# Substitutions in a nanobody designed against a bacterial universal stress protein

The target was a bacterial universal stress protein, possibly a single domain of it, and the binder was a 114-residue nanobody.

Target sequence: MYHRILVAVENSEADRAILAHVARLAKLTGAELLLVHVADGWAARHFDELKLRESEEMKADRAYLEELRRDLTSQGFTVEARLALGDPATELIKAAADQHADLIAMSTHGHRFISDVLHGATADRVRHLVKIPVLLLRAQ

Starting nanobody: QVQLQESGGGLVQAGGSLRLSCAASGSTSNIFSMGWYRQAPGKQREFVAISRLISIDYAGSVKGRFTISRDNAKNTVYLQMNSLEPEDTAVYYCNVLHKGKDYWGQGTQVTVSA

Modelled complex:
Amino acid sequence: MYHRILVAVENSEADRAILAHVARLAKLTGAELLLVHVADGWAARHFDELKLRESEEMKADRAYLEELRRDLTSQGFTVEARLALGDPATELIKAAADQHADLIAMSTHGHRFISDVLHGATADRVRHLVKIPVLLLRAQ
Amino acid sequence: QVQLQESGGGLVQAGGSLRLSCAASGSTSNIFSMGWYRQAPGKQREFVAISRLISIDYAGSVKGRFTISRDNAKNTVYLQMNSLEPEDTAVYYCNVLHKGKDYWGQGTQVTVSA
């Protein structure tokens, strides 16, 4: 079934549901987990080019990913975590290809909270551009 | 950045129960973990319980008697302490891990009389 699941994490409350769901799936399938967060903004997109120092937000993103990796590892999963910089859809697709993921899991946010252009547009682009299954879990 | 307000301590007889609360305020979006530590007179601070994003852990000495829970909407962590023993007497400290930094409360006294 699945062997390596890429999970897009947002550093938001939505992460609880998607991670709990994917953890159950990984337990059933024996899949490894790749956690990816994409930092998107001018500083993140130009980080290497301009040799910028990490912002406090990027440092917080790295700490979040490491704590999450440790949390899941303590539960017995094989987990890697990656902070990517740039366009969310592009970086998720690239990470999935680079790491040979056979499933991409993402949260979606629907209309009920806020018009969330980035999350909806990202999921649509990923879904239309990859050849592997995409799991979409609606954030509540 | 994060301020912690503990409550719920006090004096209770052995076998009794107490419920501790710790509310976090300030810049508190998506707190990773909230937990409890305690320090008895003359001893080092020791771990009691922690609620992480997707896991919960307890110290062996309190497992089965204490229950940690979180209300993420209120950024509040609770510690339900049942079957209290005199050995549970300590100052209980709230701990929050947020954006890679640890924050500590001022502590609340729990005293369990025989």

The site was mostly helical, formed by target residues between N11 and A23 and between A60 and Q75. It combined nonpolar side chains (L19, Y64, L68, L72) with charged ones (R16, E67, D71). Numbering is sequential along each chain and follows no antibody scheme.

All structures and binding changes were computed, and none was checked by experiment. Each variant was compared with the parent sequence, the best design up to that point. Substitutions always refer to the nanobody.

## S55R and G100T

This pair greatly reduced predicted binding and gave no reliable pose. In the parent, S55 of CDR2 hydrogen-bonded to target D71 and lay against Q75, while G100 of CDR3 only grazed target A63. Arginine may have been too long to replace the serine, although the threonine could also have contributed.

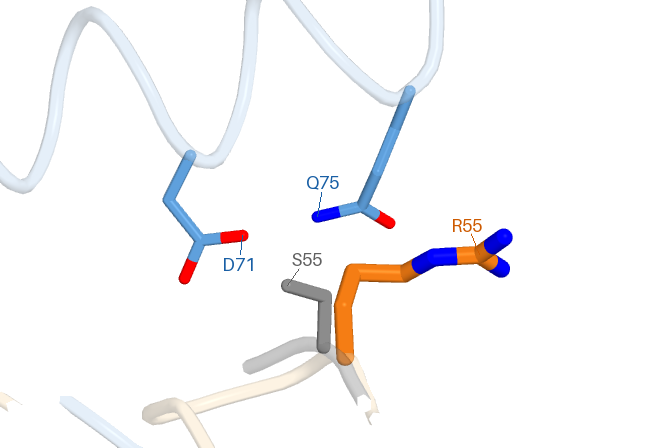
S55R overlaid on the parent pose near target D71 and Q75, with the old side chain gray, the new one orange and target residues blue. Each close-up shows one of several predicted models, with close polar atoms joined by dashes; the text follows the consensus of the predictions, so the two can differ.

## N30H, L53N and S55T

The variant scored far below the parent and could not be placed with confidence. N30 of CDR1 had hydrogen-bonded to target N11, and L53 of CDR2 had rested against target R16, Y64 and L68. Polar asparagine plausibly suited that patch poorly, but the hydrogen-bonding residues at 30 and 55 changed too.

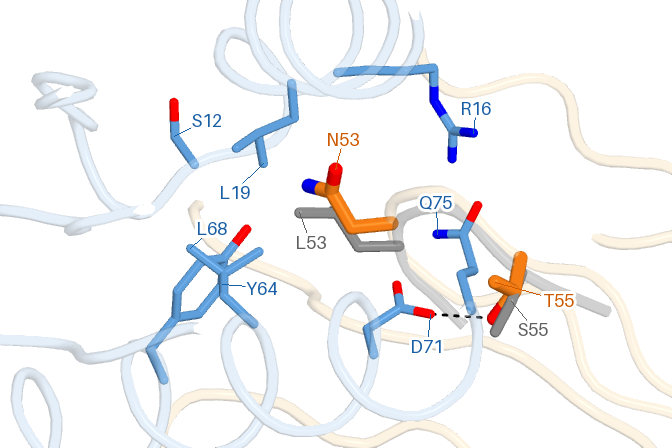
L53N and S55T with target S12, R16, L19, Y64, L68, D71 and Q75.

## I31Q, I54H and S55Y

The predicted effect was strongly negative, and the binding mode was uncertain. I31 of CDR1 had only brushed target R16, whereas I54 of CDR2 had contacted target L19, D71 and L72. Adjacent rings at 54 and 55 may have crowded the helices.

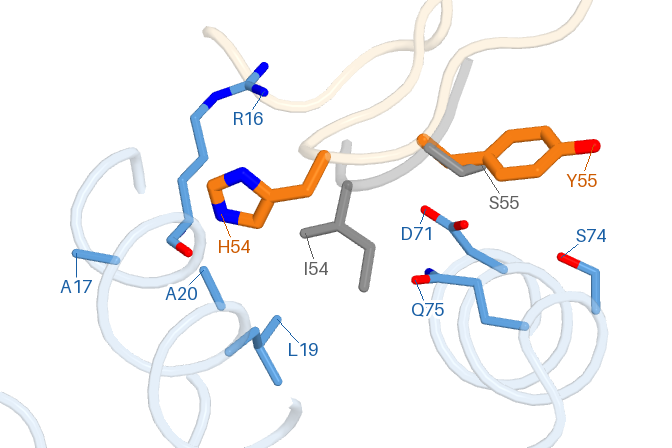
I54H and S55Y overlaid on the parent pose near target R16, L19, D71 and Q75.

## F32L and I54T

Predicted binding was reduced, with no dependable pose. F32 of CDR1 had covered target Y64, E67 and L68. Both replacements were smaller, and threonine put a hydroxyl where I54 had met the target's leucines, so lost nonpolar contact was a possible cause.

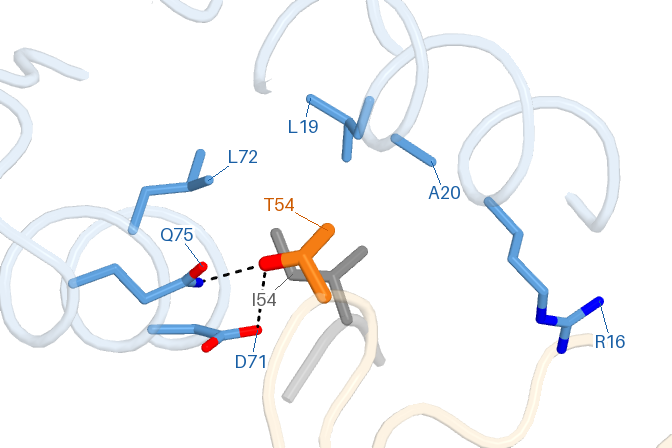
I54T with target R16, L19, A20, D71, L72 and Q75.

## T28I and L53I

This variant was a better predicted binder and became the parent sequence. Position 28 of CDR1 made no persistent target contact before or after. I53 still touched target R16 and L68 but no longer Y64, and its backbone hydrogen bond moved from R16 to D71. S55 also gained a backbone bond to target D71. The branched isoleucine may have seated CDR2 better, though it was not tested alone.

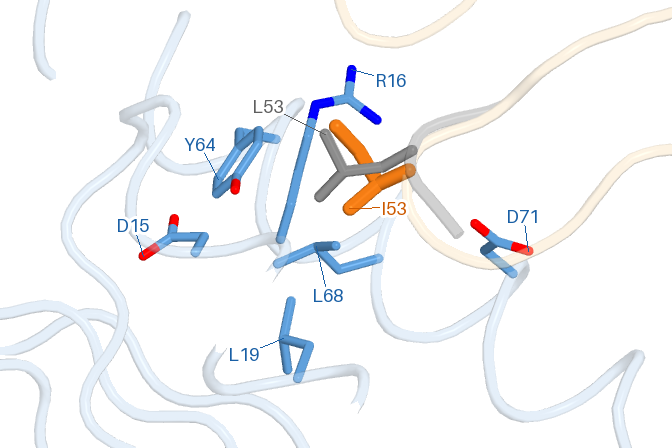
L53I with target D15, R16, L19, Y64, L68 and D71.

## I53E

Glutamate sharply reduced predicted binding and left the pose unresolved. I53 had lain against target R16 and L68. A carboxylate might have paired with the arginine, but the cost of burying it beside L68 and near acidic D71 probably dominated.

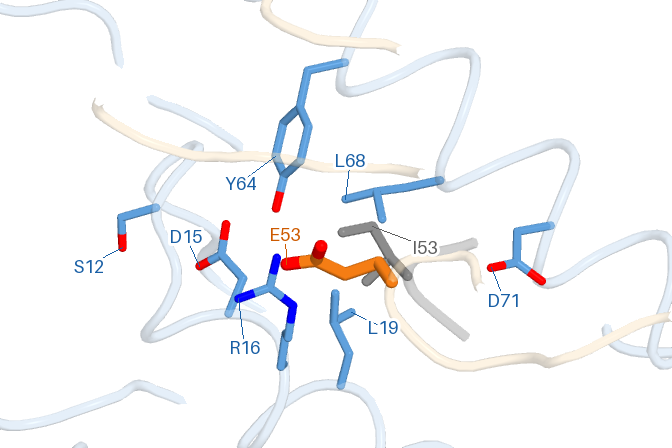
I53E with target S12, D15, R16, L19, Y64, L68 and D71.

## R52F

The variant scored well below the parent, and no credible complex emerged. R52 of CDR2 had rested on target D71. Phenylalanine offered neither positive charge nor hydrogen-bond donors, which likely made it a poor neighbor for the aspartate.

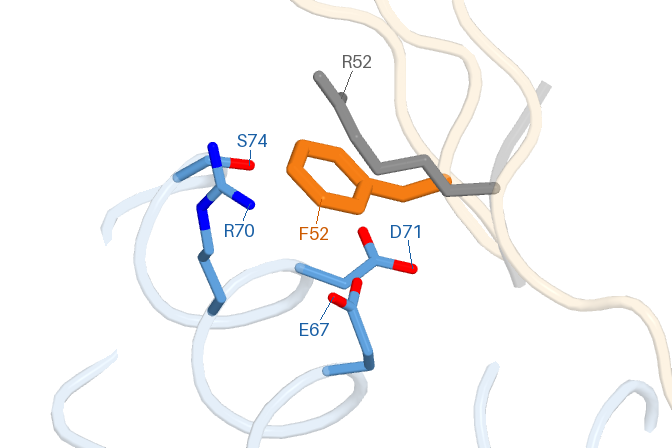
R52F with target E67, R70, D71 and S74.

## N30V

Predicted binding was improved, and V30 was carried forward. Valine gave up the hydrogen bond to target N11, kept contact with N11 and S12, and added E13 and Y64. Nanobody framework residue N72 also gained packing against target R16. Compact nonpolar contact apparently outweighed the lost polar bond.

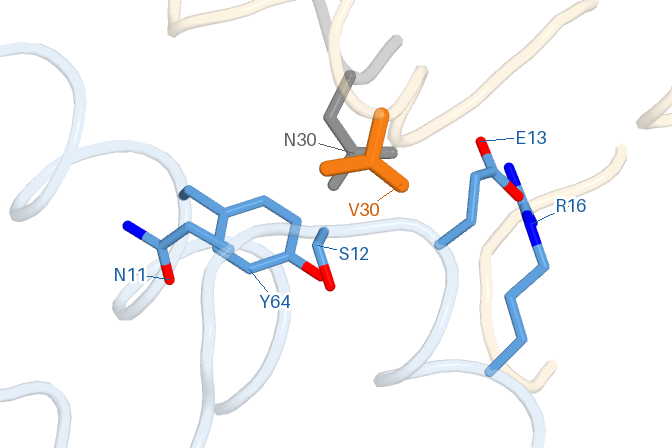
N30V with target N11, S12, E13, R16 and Y64.

## F32V, I54R and S55I

Together these had a large negative predicted effect and yielded no trustworthy pose. Valine shortened the side chain facing target Y64 and L68, arginine brought charge toward target L19 and L72, and isoleucine removed the hydroxyl that bonded to target D71. Any of these could have contributed.

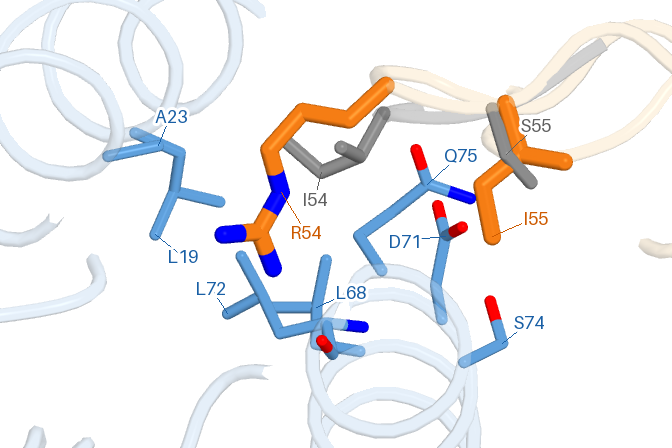
I54R and S55I overlaid on the parent pose near target L19, D71, L72 and Q75.

## F32T, S33F and I53F

The variant scored above the parent and replaced it. T32 kept contact with target Y64 and E67, released L68 and D71, and hydrogen-bonded to E67. In CDR1, where S33 had made no lasting contact, F33 lay across target E67, R70 and D71. F53 extended its contacts from target R16 and L68 to D15, L19 and Y64, with backbone bonds to both R16 and D71.

Nearby, R52 gained a hydrogen bond to target S74, I54 shifted its packing from target D71 and L72 toward R16 and A20, and V30 left target N11. The smaller residue at 32 may have made room for the new rings, but this variant could not separate the three effects.

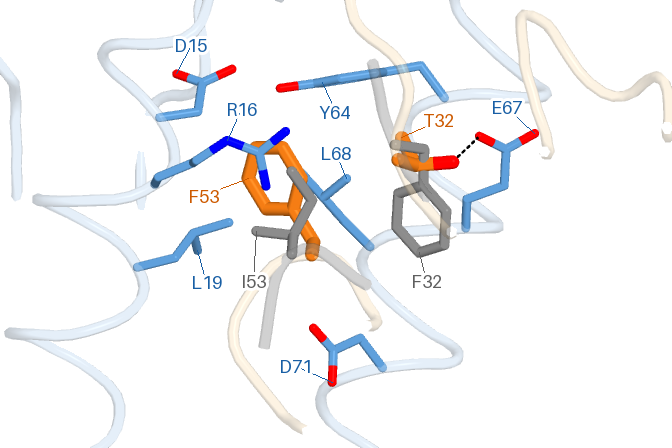
I53F and F32T with target D15, R16, L19, Y64, E67, L68 and D71.

## F33H, F53L and S55E

This was a much poorer predicted binder, lacking a well-defined pose. Both phenylalanines gave way to smaller residues, and glutamate placed a negative charge where serine had bonded to target D71. Repulsion and thinner packing were both plausible.

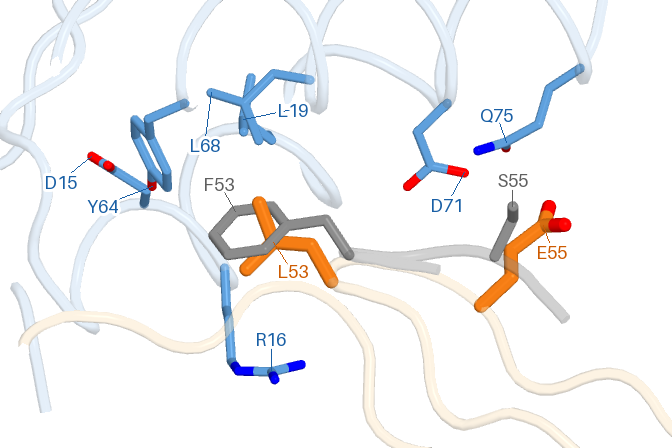
F53L and S55E with target D15, R16, L19, Y64, L68, D71 and Q75.

## F33D, F53D and G100N

Predicted binding fell steeply, and placement was unreliable. The aspartates replaced rings with negative charges near target E67, D71 and L68, probably an unfavorable setting. Asparagine also altered G100, whose backbone bonded to target E67 in this parent.

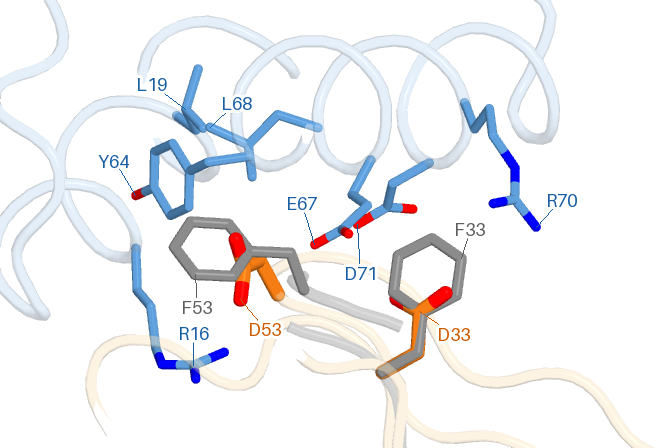
F53D and F33D overlaid on the parent pose near target R16, Y64, E67, L68, R70 and D71.

## F33Y and L97F

The variant scored far below the parent, without a convincing pose. F33 and the CDR3 residue L97 had both touched target E67. Enlarging both may have crowded that spot, although the earlier contacts alone did not account for so large a loss.

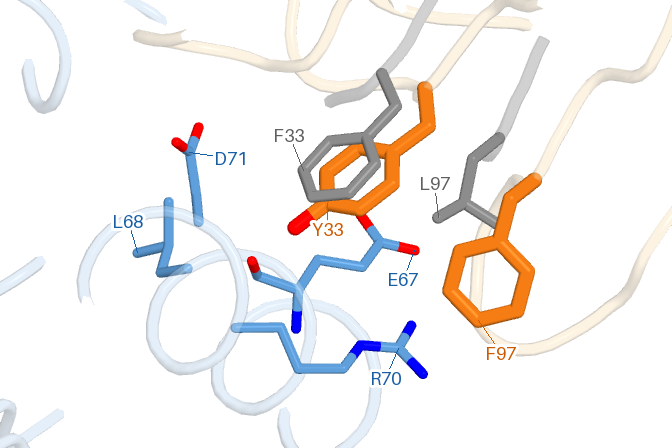
F33Y and L97F with target E67, L68, R70 and D71.

## V30Y and R52T

The predicted effect was markedly negative, and the complex was poorly defined. Tyrosine may have been too bulky where V30 met target S12 and Y64. Threonine lacked the charge and reach of R52, which had touched target D71 and bonded to S74.

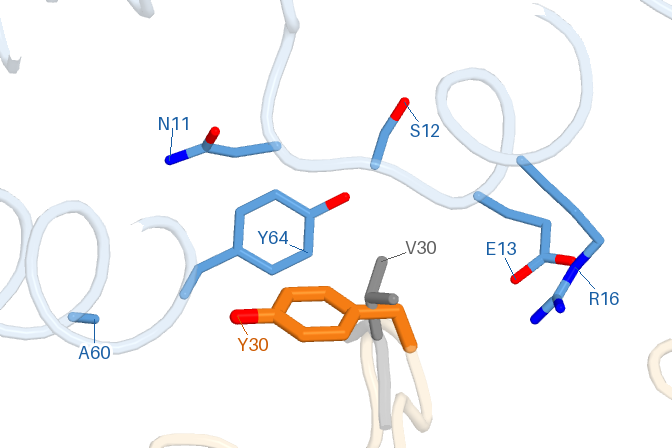
V30Y with target N11, S12, E13, R16, A60 and Y64.

## T32I, S55G and G100L

Predicted binding was greatly reduced, although a pose was retained. I32 added contact with target L68 and D71 but could not hydrogen-bond to E67. G55 lost the serine's bonds to target D71 and its contact with Q75. L100 kept the backbone bond to target E67 and packed against A63, E66 and E67.

Elsewhere, R52 formed a salt bridge with target D71, and I54 gained contacts with target L72 and Q75. However, I31 lost its backbone bond to target R16, F33 left target R70, and F53 left target Y64. The added contacts apparently did not compensate for those lost.

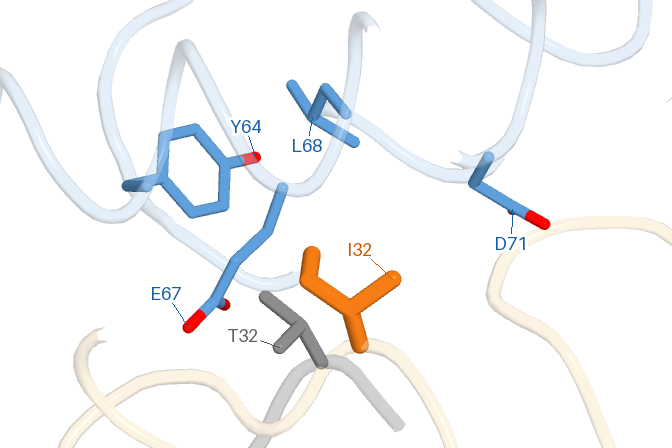
T32I with target Y64, E67, L68 and D71.

## R52F and F53T

This pair made a far poorer predicted binder with an uncertain pose. Phenylalanine again removed the charge beside target D71, along with the bond to S74. Threonine was probably too small and polar to cover target L19, Y64 and L68 as F53 had.

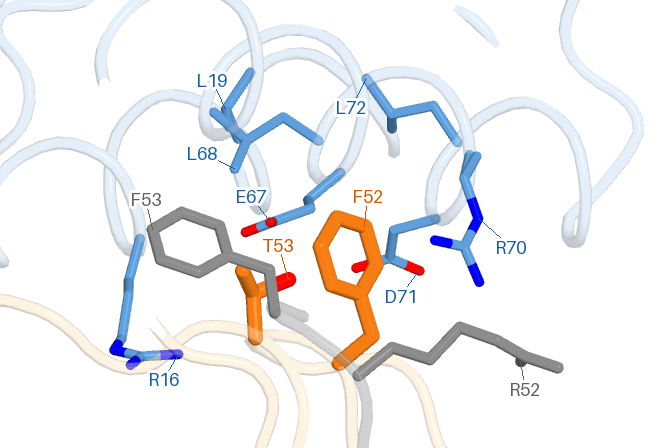
F53T and R52F overlaid on the parent pose near target R16, L19, E67, L68, R70 and D71.

## F33A

Alanine strongly reduced predicted binding, though the complex could still be modelled. It made no sustained target contact, leaving E67, R70 and D71 without the ring. T32 lost its bond to target E67, I31 lost its bond to target R16, and I54 moved from target R16 toward L72. This isolated change suggested that F33 both supplied contact and held its neighbors in position.

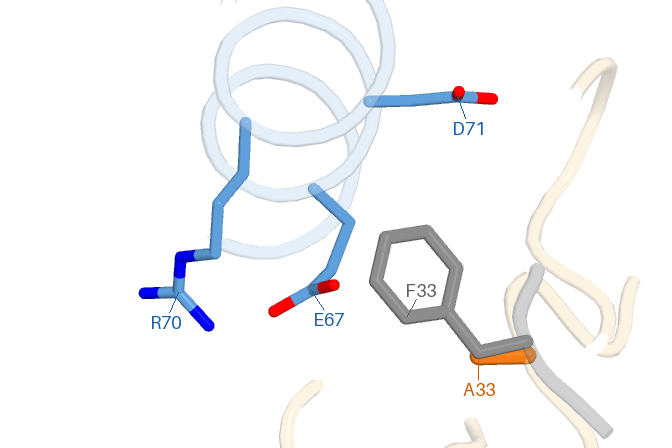
F33A with target E67, R70 and D71.

## R52Y, F53Y and I54L

The variant scored far below the parent and had no reliable binding mode. Y52 removed the charge near target D71, Y53 brought a hydroxyl to the patch around target L19 and L68, and L54 changed the shape facing target R16, L19 and A20. Their contributions could not be separated.

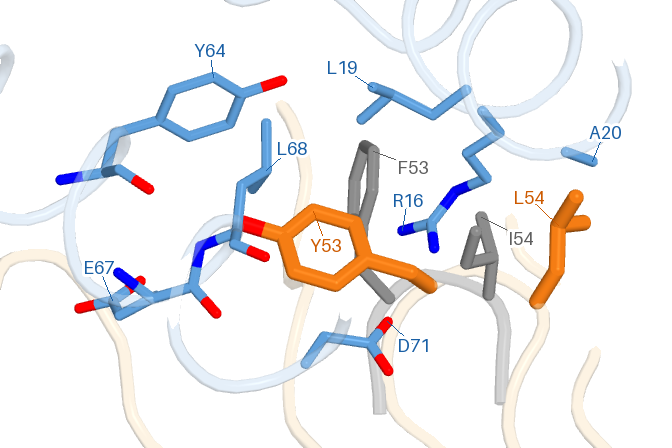
F53Y and I54L overlaid on the parent pose near target R16, L19, A20, Y64, L68 and D71.

## The best design and what the predictions favored

The best design carried T28I, N30V, F32T, S33F and, by way of isoleucine, L53F. Its predicted binding was far above that of the starting nanobody, and its interface was modelled with confidence.

Final nanobody: QVQLQESGGGLVQAGGSLRLSCAASGSISVITFMGWYRQAPGKQREFVAISRFISIDYAGSVKGRFTISRDNAKNTVYLQMNSLEPEDTAVYYCNVLHKGKDYWGQGTQVTVSA

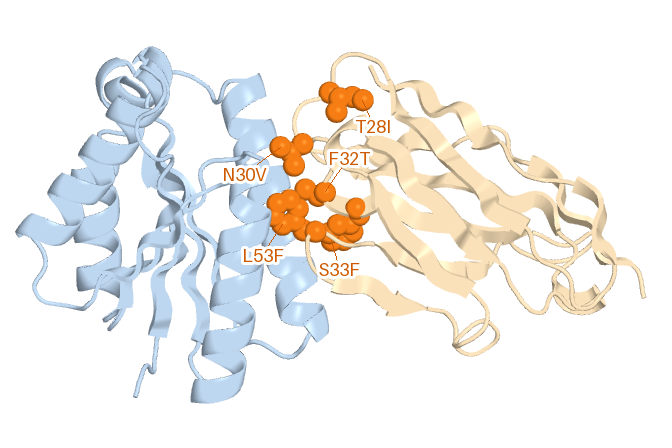
The final complex, with the target pale blue, the nanobody pale orange and side chains that differ from the start as orange spheres.

The predictions favored an interface carried by CDR1 and CDR2. Position 53 called for a hydrophobic side chain against target R16, L19, Y64 and L68, with phenylalanine in the best design. Position 33 favored phenylalanine across target E67, R70 and D71, and position 30 a compact nonpolar residue beside target S12 and Y64. Arginine at 52 was preferred near target D71 and S74. Single substitutions supported these preferences.

Evidence from combined changes supported threonine at 32 for bonding to target E67 alongside the two phenylalanines, isoleucine at 54 against target L19, and serine at 55 for bonding to target D71. In CDR3, L97 and G100 added contact with target E67, and no variant that changed them was favored.

The predictions argued most directly against an acidic residue at 53, losing the ring at 33, and replacing the arginine at 52 with phenylalanine. Less directly, they disfavored any replacement tried at 54 or 55, and extra contacts gained at the expense of hydrogen bonds to target R16, E67 and D71.